Q: What surface of the target does the binder cover?

A: A patch made largely of loops on MJ0783, an uncharacterized protein from Methanocaldococcus jannaschii. It mixes acidic side chains, exposed backbone and hydrophobic spots. The 87-residue minibinder meets it with its fourth and fifth helices and its tail.

Q: Here is the target: MEILDLTQTLINFPYPGDPELRIIEKKIDGFIVSEIIMGSHLCTHIDYPKHVGLENRIPFKDGIIKGKGYCISLDDFERNKLPACDILLIYTGFSKYWGRDEYFEKIPEIPFLDDIIKSNIKCVGIDACTIGGFEEHKRLLSNNILIIENLNENLKNLVGKSFYFLGLPLKIFDIDASPIRCIAIL

And the starting binder: SESIEIMNIVAGNPDVLEELKKEGMSPEDMEELKRLYKEFLENGGEVSIELRIFLQKHFQIFIPALREAMGGNKEIIKMFLKAARNH

Computed backbone of the complex, before any changes:
Amino acid sequence: MEILDLTQTLINFPYPGDPELRIIEKKIDGFIVSEIIMGSHLCTHIDYPKHVGLENRIPFKDGIIKGKGYCISLDDFERNKLPACDILLIYTGFSKYWGRDEYFEKIPEIPFLDDIIKSNIKCVGIDACTIGGFEEHKRLLSNNILIIENLNENLKNLVGKSFYFLGLPLKIFDIDASPIRCIAIL
Amino acid sequence: SESIEIMNIVAGNPDVLEELKKEGMSPEDMEELKRLYKEFLENGGEVSIELRIFLQKHFQIFIPALREAMGGNKEIIKMFLKAARNH
Repeated sequence: MEILDLTQTLINFPYPGDPELRIIEKKIDGFIVSEIIMGSHLCTHIDYPKHVGLENRIPFKDGIIKGKGYCISLDDFERNKLPACDILLIYTGFSKYWGRDEYFEKIPEIPFLDDIIKSNIKCVGIDACTIGGFEEHKRLLSNNILIIENLNENLKNLVGKSFYFLGLPLKIFDIDASPIRCIAIL
Repeated sequence: SESIEIMNIVAGNPDVLEELKKEGMSPEDMEELKRLYKEFLENGGEVSIELRIFLQKHFQIFIPALREAMGGNKEIIKMFLKAARNH
């Protein structure tokens, strides 16, 4: 059994204009206690329907993103070969720019969104800062397909493979997005 | 004010507008940009959803045009990323 961590380290690297990360270390009666202030879309996160102005309706009953995962490469994808899976990961290669300003300039063009919507896929994940613009987010989220963004470069190692996906968001009530820890179990 | 600055560049700067044409923005879309820019100014410099979607739709045209016309200015690119908000 191999576990592959797909999650970026939480750092102050927000999309331009998003809230900055602040970690304020305090000392209280000899204990170190930190205050964490962050945007809900910082680093590896999951988008909920509230992000595009819709009422949240989560297709995963326990709030845990789990099931059969499959990873495709955006560059090599053929439209007639969308895999049967619960969670589709899309490898773009843009994670190689993680931490550099040009990362946010790398916006994927995903021509098979309609195929995803017609499928039984419940969640898509990508190693890019976004799945697309407002229209792309709304098309997926209005069809109860959740979106995980800023996955790390380990997606490259999953291309063409089936695996068990496990994503554990923070359990935050009625929010537009959450930090999420994502792994693949091979 | 930052929104006004970047919109004056992408929709009001002749060098940028020429680069948009070179990068493949159609005459129809150039007229749409002009219309959206006028509305933006009339609305006190607020980026509407319609304008934001337009910037997103043509993102692959705007970025290289800004890079060419504005000498790869990092702060101008960052202002555009904020206005387009693909996130």

How are mutations judged?

A: Each step is compared with the baseline, the best design so far. All structures and outcomes are computed, not measured, so real binding may differ.

Q: Is the interaction likely to be reinforced by Ile4Val/Ile9Leu/Arg35Lys in the binder?

A: No, it is predicted to be left as is, and the baseline stays. These conservative swaps lie in the first and third helices, where neither old nor new side chains steadily touch the target.

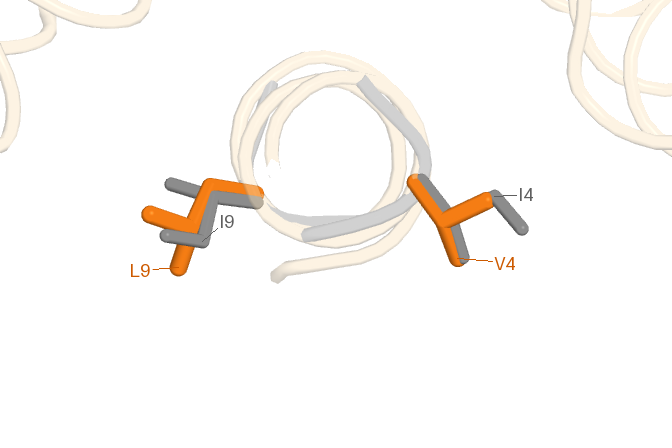
Ile4Val and Ile9Leu, with old side chains gray and new ones orange; target residues, blue elsewhere, are too distant to appear. Only one of the repeated predictions is pictured each time, with dashes for its possible hydrogen bonds; only those that persist from model to model count as bonds in the text.

Q: Does Gln60Lys/Arg85Gly push affinity up or down?

A: Neither direction, the prediction suggests. On the fourth helix, position 60 trades a hydrogen bond to the target's Ile107 backbone for a salt bridge with its Glu109. In the tail, glycine gives up the bridge to target Asp18. Gain and loss may cancel.

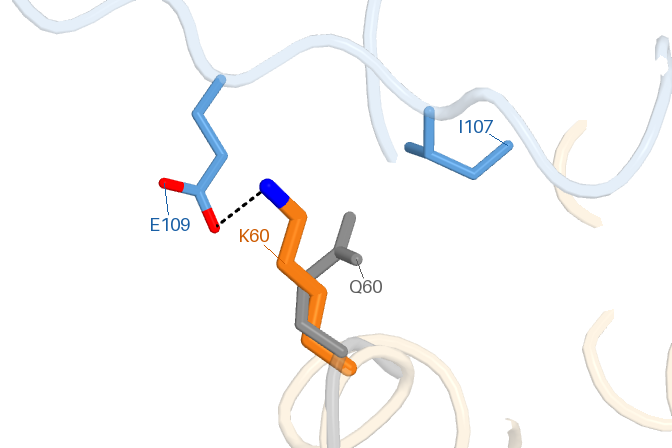
Gln60Lys beside target Ile107 and Glu109.

Q: What would you anticipate from Gln60Thr/Lys78Glu/Asn86His?

A: A decline in predicted binding. The shorter Thr60 loses the bond to target Ile107, and Glu78, on the fifth helix, only grazes target Pro16, where lysine rests against it. His86 keeps the tail's backbone bonds, so the other two mutations look more suspect.

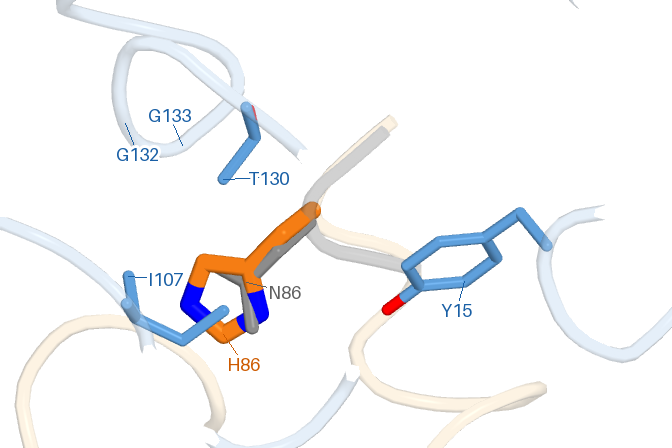
Asn86His among target Tyr15, Ile107 and Thr130.

Q: Could Phe59Met/Lys74His/Asn86Phe cost the binder some grip?

A: No, the modelled grip stays as before. Phe86 adds packing against target Tyr15 and Thr130, perhaps offset by Met59, on the fourth helix, which keeps target Ile107 but leaves Glu105. Position 74 hardly reaches target Asp101 either way.

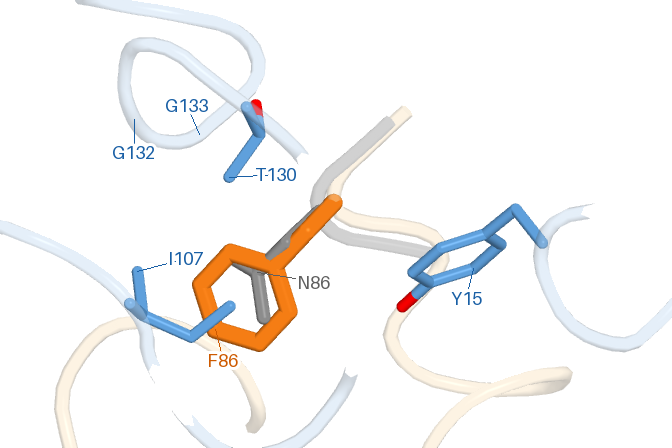
Asn86Phe with target Tyr15, Ile107 and Thr130.

Q: Does Pro64Lys/Ala83Val/Asn86Phe make the binder less effective?

A: No, more effective by prediction, and this becomes the baseline. Phe86 retains its backbone bonds to target Tyr15 and Thr130 while spreading over both, plus Ile107, Gly132 and Gly133. Covering more surface plausibly helps, but the same mutation appears in the previous, neutral step. Lys64 and Val83 may contribute despite having no stable target contact.

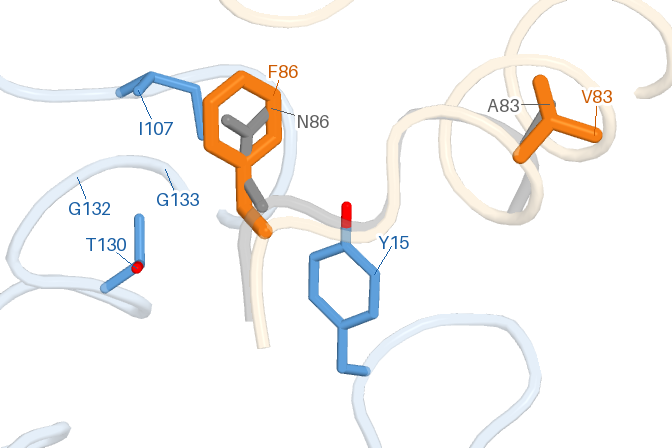
Asn86Phe and Ala83Val, with target Tyr15, Ile107, Thr130, Gly132 and Gly133.

Q: Is Arg67Lys/Phe86Val likely to reinforce the interaction?

A: No, it is expected to stay much the same. Lys67, on the fourth helix, preserves the salt bridge to target Glu105. Valine loses the target's two glycines and the bond to its Tyr15, yet still touches Tyr15, Ile107 and Thr130, so a large ring seems optional.

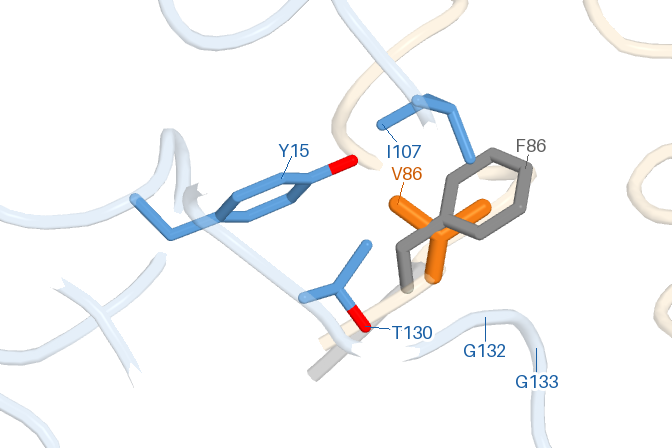
Phe86Val near target Tyr15, Ile107 and Thr130.

Q: In your opinion, does Gln60Asn/Arg67Lys/Phe86Pro move affinity up or down?

A: Up, as computed, and all three carry forward. Gln60 only skims the target in the baseline, whereas the shorter Asn60 hydrogen bonds to its Ile107 backbone and to Glu109. Lys67 keeps its bridge. Pro86 sits against target Tyr15, Ile107 and Thr130, and its ring may stiffen the tail. Asparagine and proline are both plausible contributors, though neither is isolated.

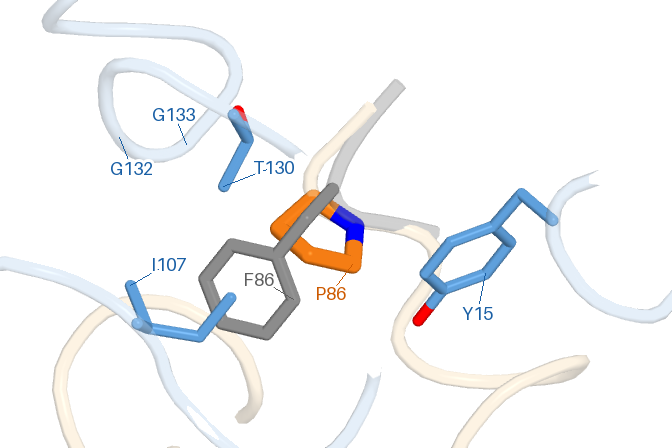
Phe86Pro among target Tyr15, Ile107 and Thr130.

Q: If the binder carried Asn60Lys/Lys78Arg/Pro86Leu, what would you anticipate?

A: A predicted decline. Lys60 replaces two hydrogen bonds with a salt bridge to target Glu109, possibly a poor trade. Leu86 gains a backbone bond to target Tyr15 but stops packing against Thr130. Arg78, like lysine, merely brushes target Pro16.

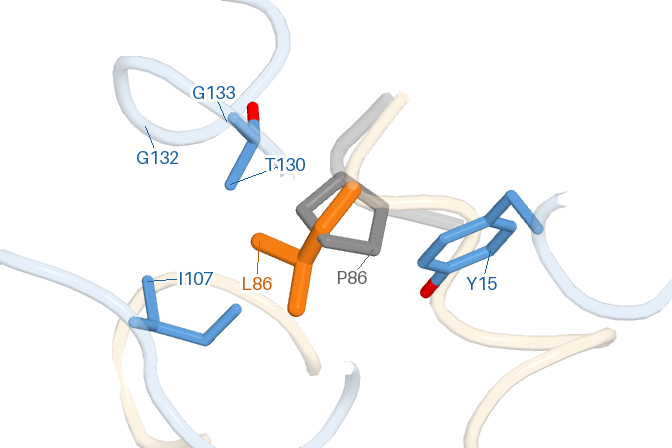
Pro86Leu beside target Tyr15, Ile107 and Thr130.

Q: Could Leu33Phe/Lys67Arg/Glu68Ala cost some grip?

A: Yes, the modelled grip loosens. Arg67 still pairs with target Glu105, and binder positions 33 and 68 have no lasting target contact, so the mutated residues' contacts don't explain it. Asn60 does lose its bond to target Ile107, which hints at an indirect effect.

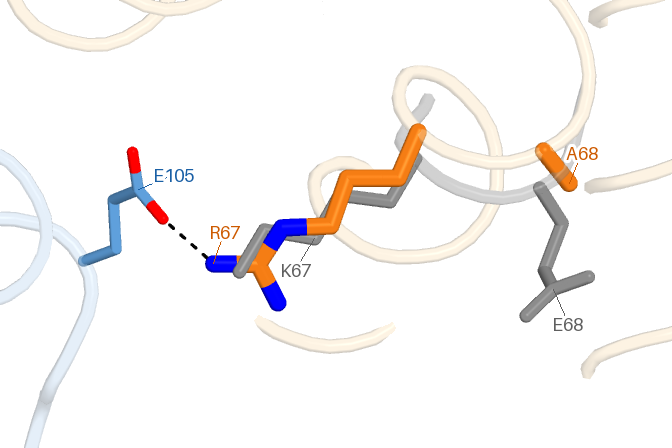
Lys67Arg and Glu68Ala, with target Glu105.

Q: Does Phe59His/Leu81Ile/His87Tyr render the binder less effective?

A: Yes, far less effective in the prediction. Yet the new residues add contacts: His59 bonds to the backbone of target Glu105, Ile81 on the fifth helix touches that same residue, and the terminal Tyr87 reaches target Asp18, His51 and His137. Meanwhile Asn60 loses both hydrogen bonds, and Pro86 switches its backbone bond from target Thr130 to Phe134. The bulkier tail end may be displacing a better arrangement.

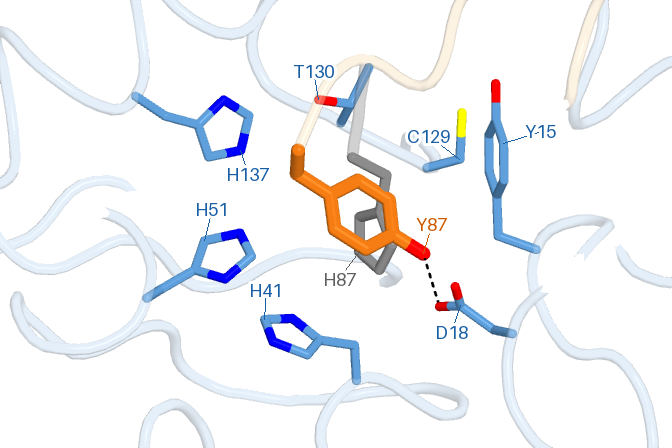
His87Tyr among target Tyr15, Asp18, His41, His51 and His137.

Q: Is the interaction likely to be reinforced by Ile77Lys/Leu81Ile/Lys82Gln?

A: No, it is predicted to be severely undermined. Along the fifth helix, Lys77 adds a salt bridge to target Glu105, Ile81 keeps leucine's contacts, and Gln82 stays against target Pro16 and Gly17. Pro86 leaves target Ile107, and Lys67 nears the like-charged target Lys106, but that hardly explains so large a drop. Leu81Ile is shared with the previous step, so its branching near the backbone may suit this helix poorly.

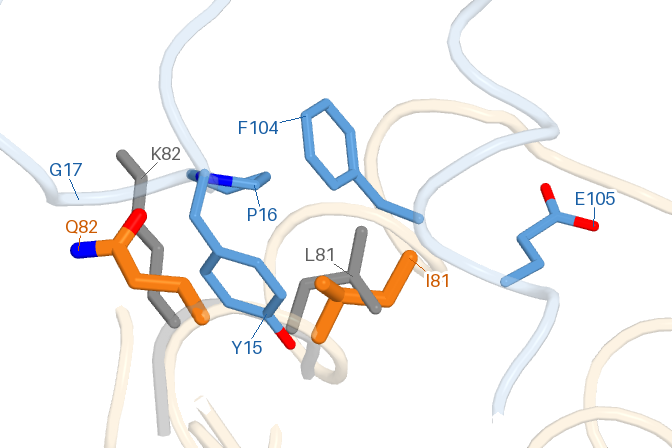
Leu81Ile and Lys82Gln with target Tyr15, Pro16, Gly17, Phe104 and Glu105.

Q: Which way does Asp29Ala/Ile49Leu/His58Gln push affinity?

A: Slightly up, by prediction, making this the baseline. Leu49, on the fourth helix, reaches the ring of target Phe134, a natural hydrophobic partner that isoleucine does not hold. The binder's Lys57 also gains a salt bridge with target Glu135. Positions 29 and 58 make no steady contact, although indirect help remains possible.

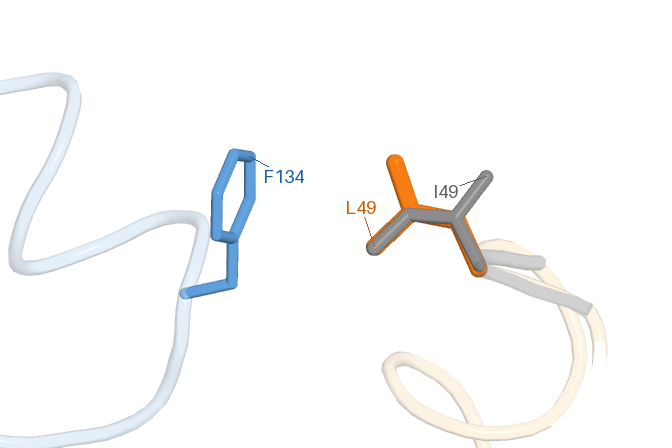
Ile49Leu beside target Phe134.

Q: What outcome would you anticipate with Phe59Tyr/His87Arg?

A: Essentially no change in computed binding, so neither is kept. Tyr59 adds hydrogen bonds to target Tyr15 and the Phe104 backbone, while Arg87 forms salt bridges with target Asp18 and Glu149. The cost of stripping water from these polar groups, along with packing lost at Leu81 and Pro86, may absorb the gain.

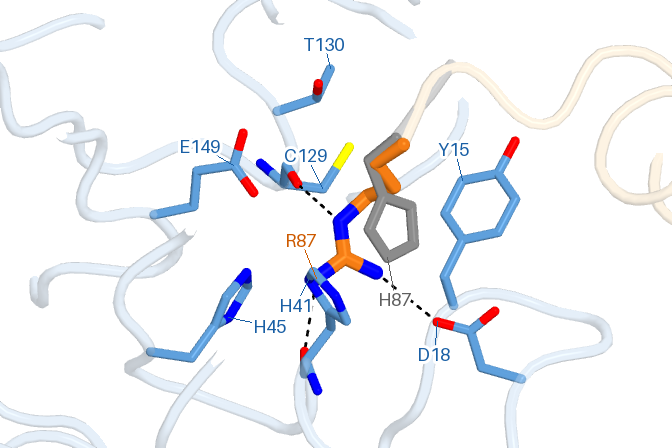
His87Arg among target Tyr15, Asp18, His45, Cys129 and Glu149.

Q: Could Gln56Val/Arg85His/Pro86Phe cost the binder some of its hold?

A: Yes, the predicted hold loosens greatly. Val56, on the fourth helix, cannot make glutamine's hydrogen bond to the target's Phe134 backbone, and His85 loses the salt bridge to its Asp18. Binder Ile53 and Lys57 lose contacts too. Phe86 belongs to an earlier baseline, so the missing polar links seem the likelier cause.

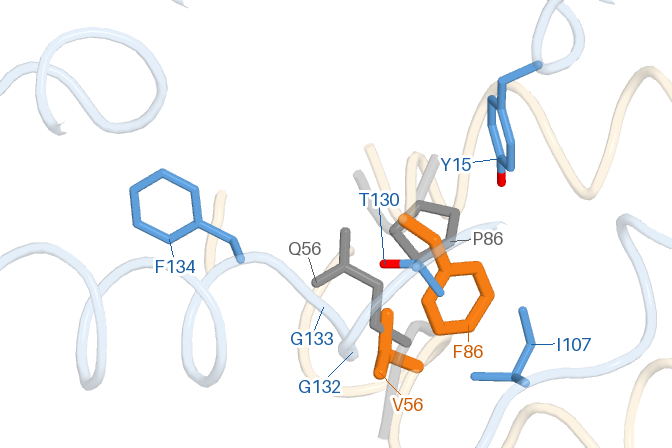
Pro86Phe and Gln56Val with target Tyr15, Ile107, Thr130, Gly133 and Phe134.

Q: Does Gln56Asn/Asn60Ile/His87Phe leave the binder less effective?

A: Yes, less effective, as modelled. Asn56 preserves glutamine's contacts, but nonpolar Ile60 forfeits both hydrogen bonds. Phe87 leaves target Tyr15, His41 and Asp18 for His51 and His137. Both hydrophobic replacements remove polar links, which may account for the decline.

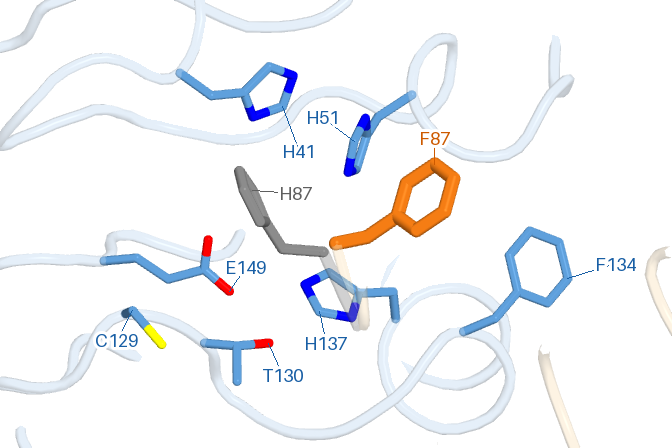
His87Phe near target His41, His51, Phe134 and His137.

Q: Is Asn43Lys/Pro86Ile/His87Arg likely to strengthen the interaction?

A: No, it is expected to weaken it. Arg87 bridges to target Asp18, without Glu149 this time. Ile86 bonds to target Thr130 through its backbone but no longer packs there, and Lys43, on the third helix, has no regular partner on the target. Losses elsewhere may matter more: Lys57's salt bridge and Asn60's bond to target Ile107.

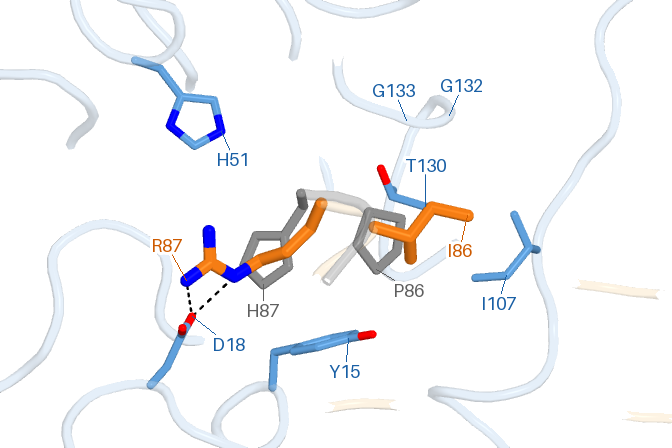
His87Arg and Pro86Ile with target Tyr15, Asp18, Ile107 and Thr130.

Q: Would you say Lys64Pro/Lys78Arg sends affinity up or down?

A: Up a little in the prediction, and both join the baseline. Arg78 lies against target Pro16, which lysine scarcely reaches, while Pro64 restores the starting residue without steady target contact. The added packing may help, but Arg78 does not achieve it alongside Asn60Lys/Pro86Leu, so any benefit seems to depend on context.

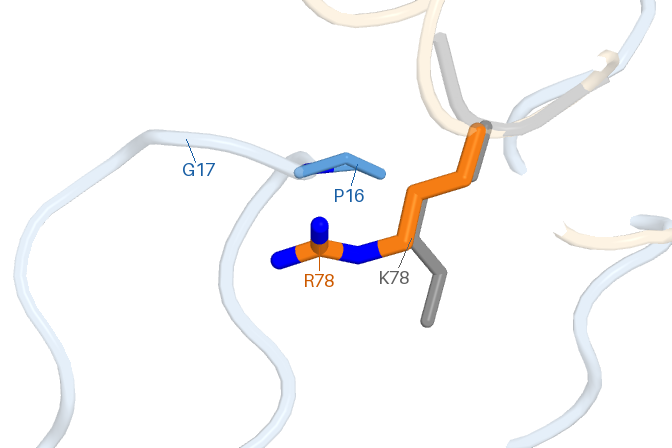
Lys78Arg beside target Pro16 and Gly17.

Q: What would you expect from Leu49Val/Ile63Asn/Ile77Lys?

A: A steep decline in predicted binding. The shorter Val49 loses target Phe134, as does Ile53, and Asn60 drops its bond to target Ile107. Position 63 remains at the fringe of target Glu105, with which Lys77 again forms a salt bridge. Both variants with Lys77 fare much worse, suggesting that isoleucine's hydrophobic bulk matters more than the charge pair, though neither isolates it.

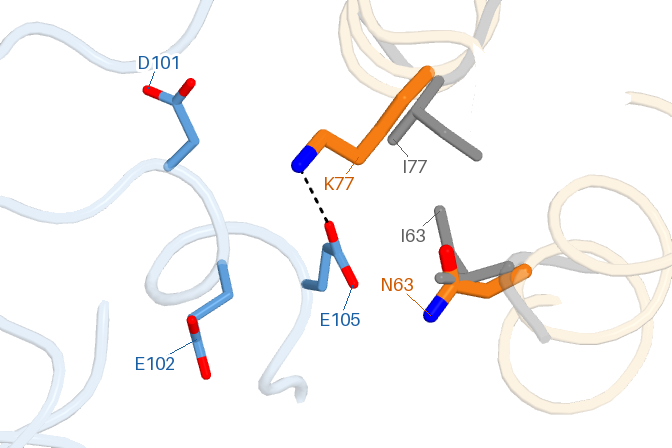
Ile77Lys and Ile63Asn near target Asp101, Glu102 and Glu105.

Q: Could Glu23Gln/Asn60Lys/Pro86Val cost any grip?

A: Yes, the computed grip loosens. Lys60 again swaps two hydrogen bonds for a bridge to target Glu109, and Lys74 loses its bridge to target Asp101. Val86 keeps proline's packing partners, and position 23, on the second helix, stays off the interface, so losing Asn60 is the likeliest explanation.

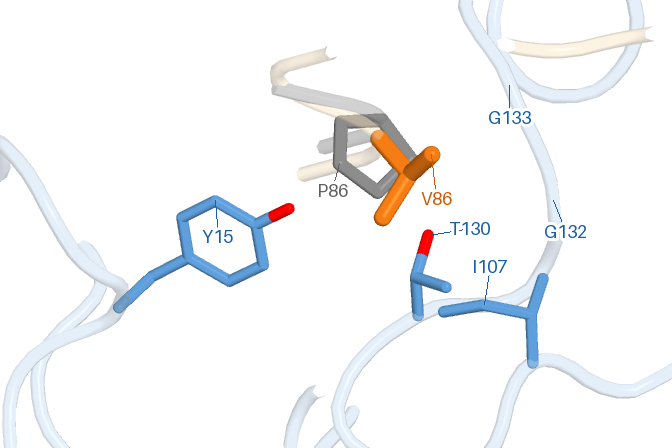
Pro86Val among target Tyr15, Ile107 and Thr130.

Q: Which design comes out best overall?

A: The one carrying Asp29Ala/Ile49Leu/His58Gln/Gln60Asn/Arg67Lys/Lys78Arg/Ala83Val/Asn86Pro. It is predicted to bind far better than the start, with a confidently modelled interface. Its sequence is: SESIEIMNIVAGNPDVLEELKKEGMSPEAMEELKRLYKEFLENGGEVSLELRIFLQKQFNIFIPALKEAMGGNKEIIRMFLKVARPH

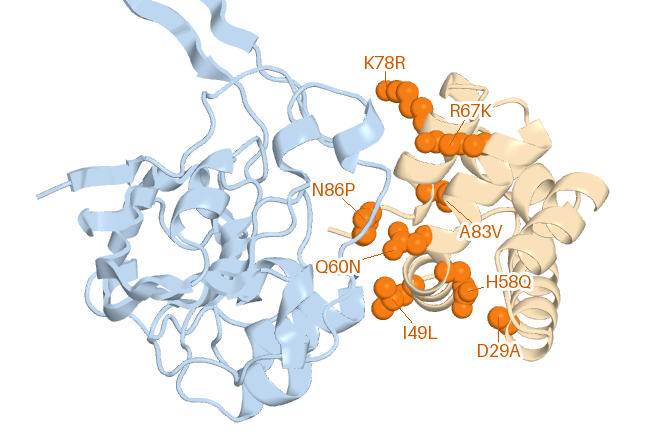
The whole final complex, with the target pale blue, the binder pale orange and side chains that differ from the start as orange spheres.

Q: So what does this target want from a binder?

A: The predictions favor amide side chains that hydrogen bond to its exposed backbone: Gln56 to target Phe134, and Asn60 to target Ile107, with another bond to Glu109. They favor hydrophobic packing around these, with Leu49 and Ile53 on target Phe134, Phe59 along target Glu105 to Ile107, Ile77 against target Glu105, and Leu81 on target Tyr15, Pro16 and Phe104.

Positive residues at binder positions 57, 67, 74 and 85 meet the target's Glu135, Glu105, Asp101 and Asp18, respectively, while Arg78 and Lys82 cover its Pro16. In the tail, position 86 suits a nonpolar residue such as proline, and no tested variant replacing His87 improves on its baseline.

The predictions argue against removing the amides, shortening Leu49, or introducing lysine at 77, isoleucine at 81, or tyrosine or phenylalanine at 87, though each warning rests on combined mutations. They tend to favor added contacts when the existing hydrogen bonds and packing survive.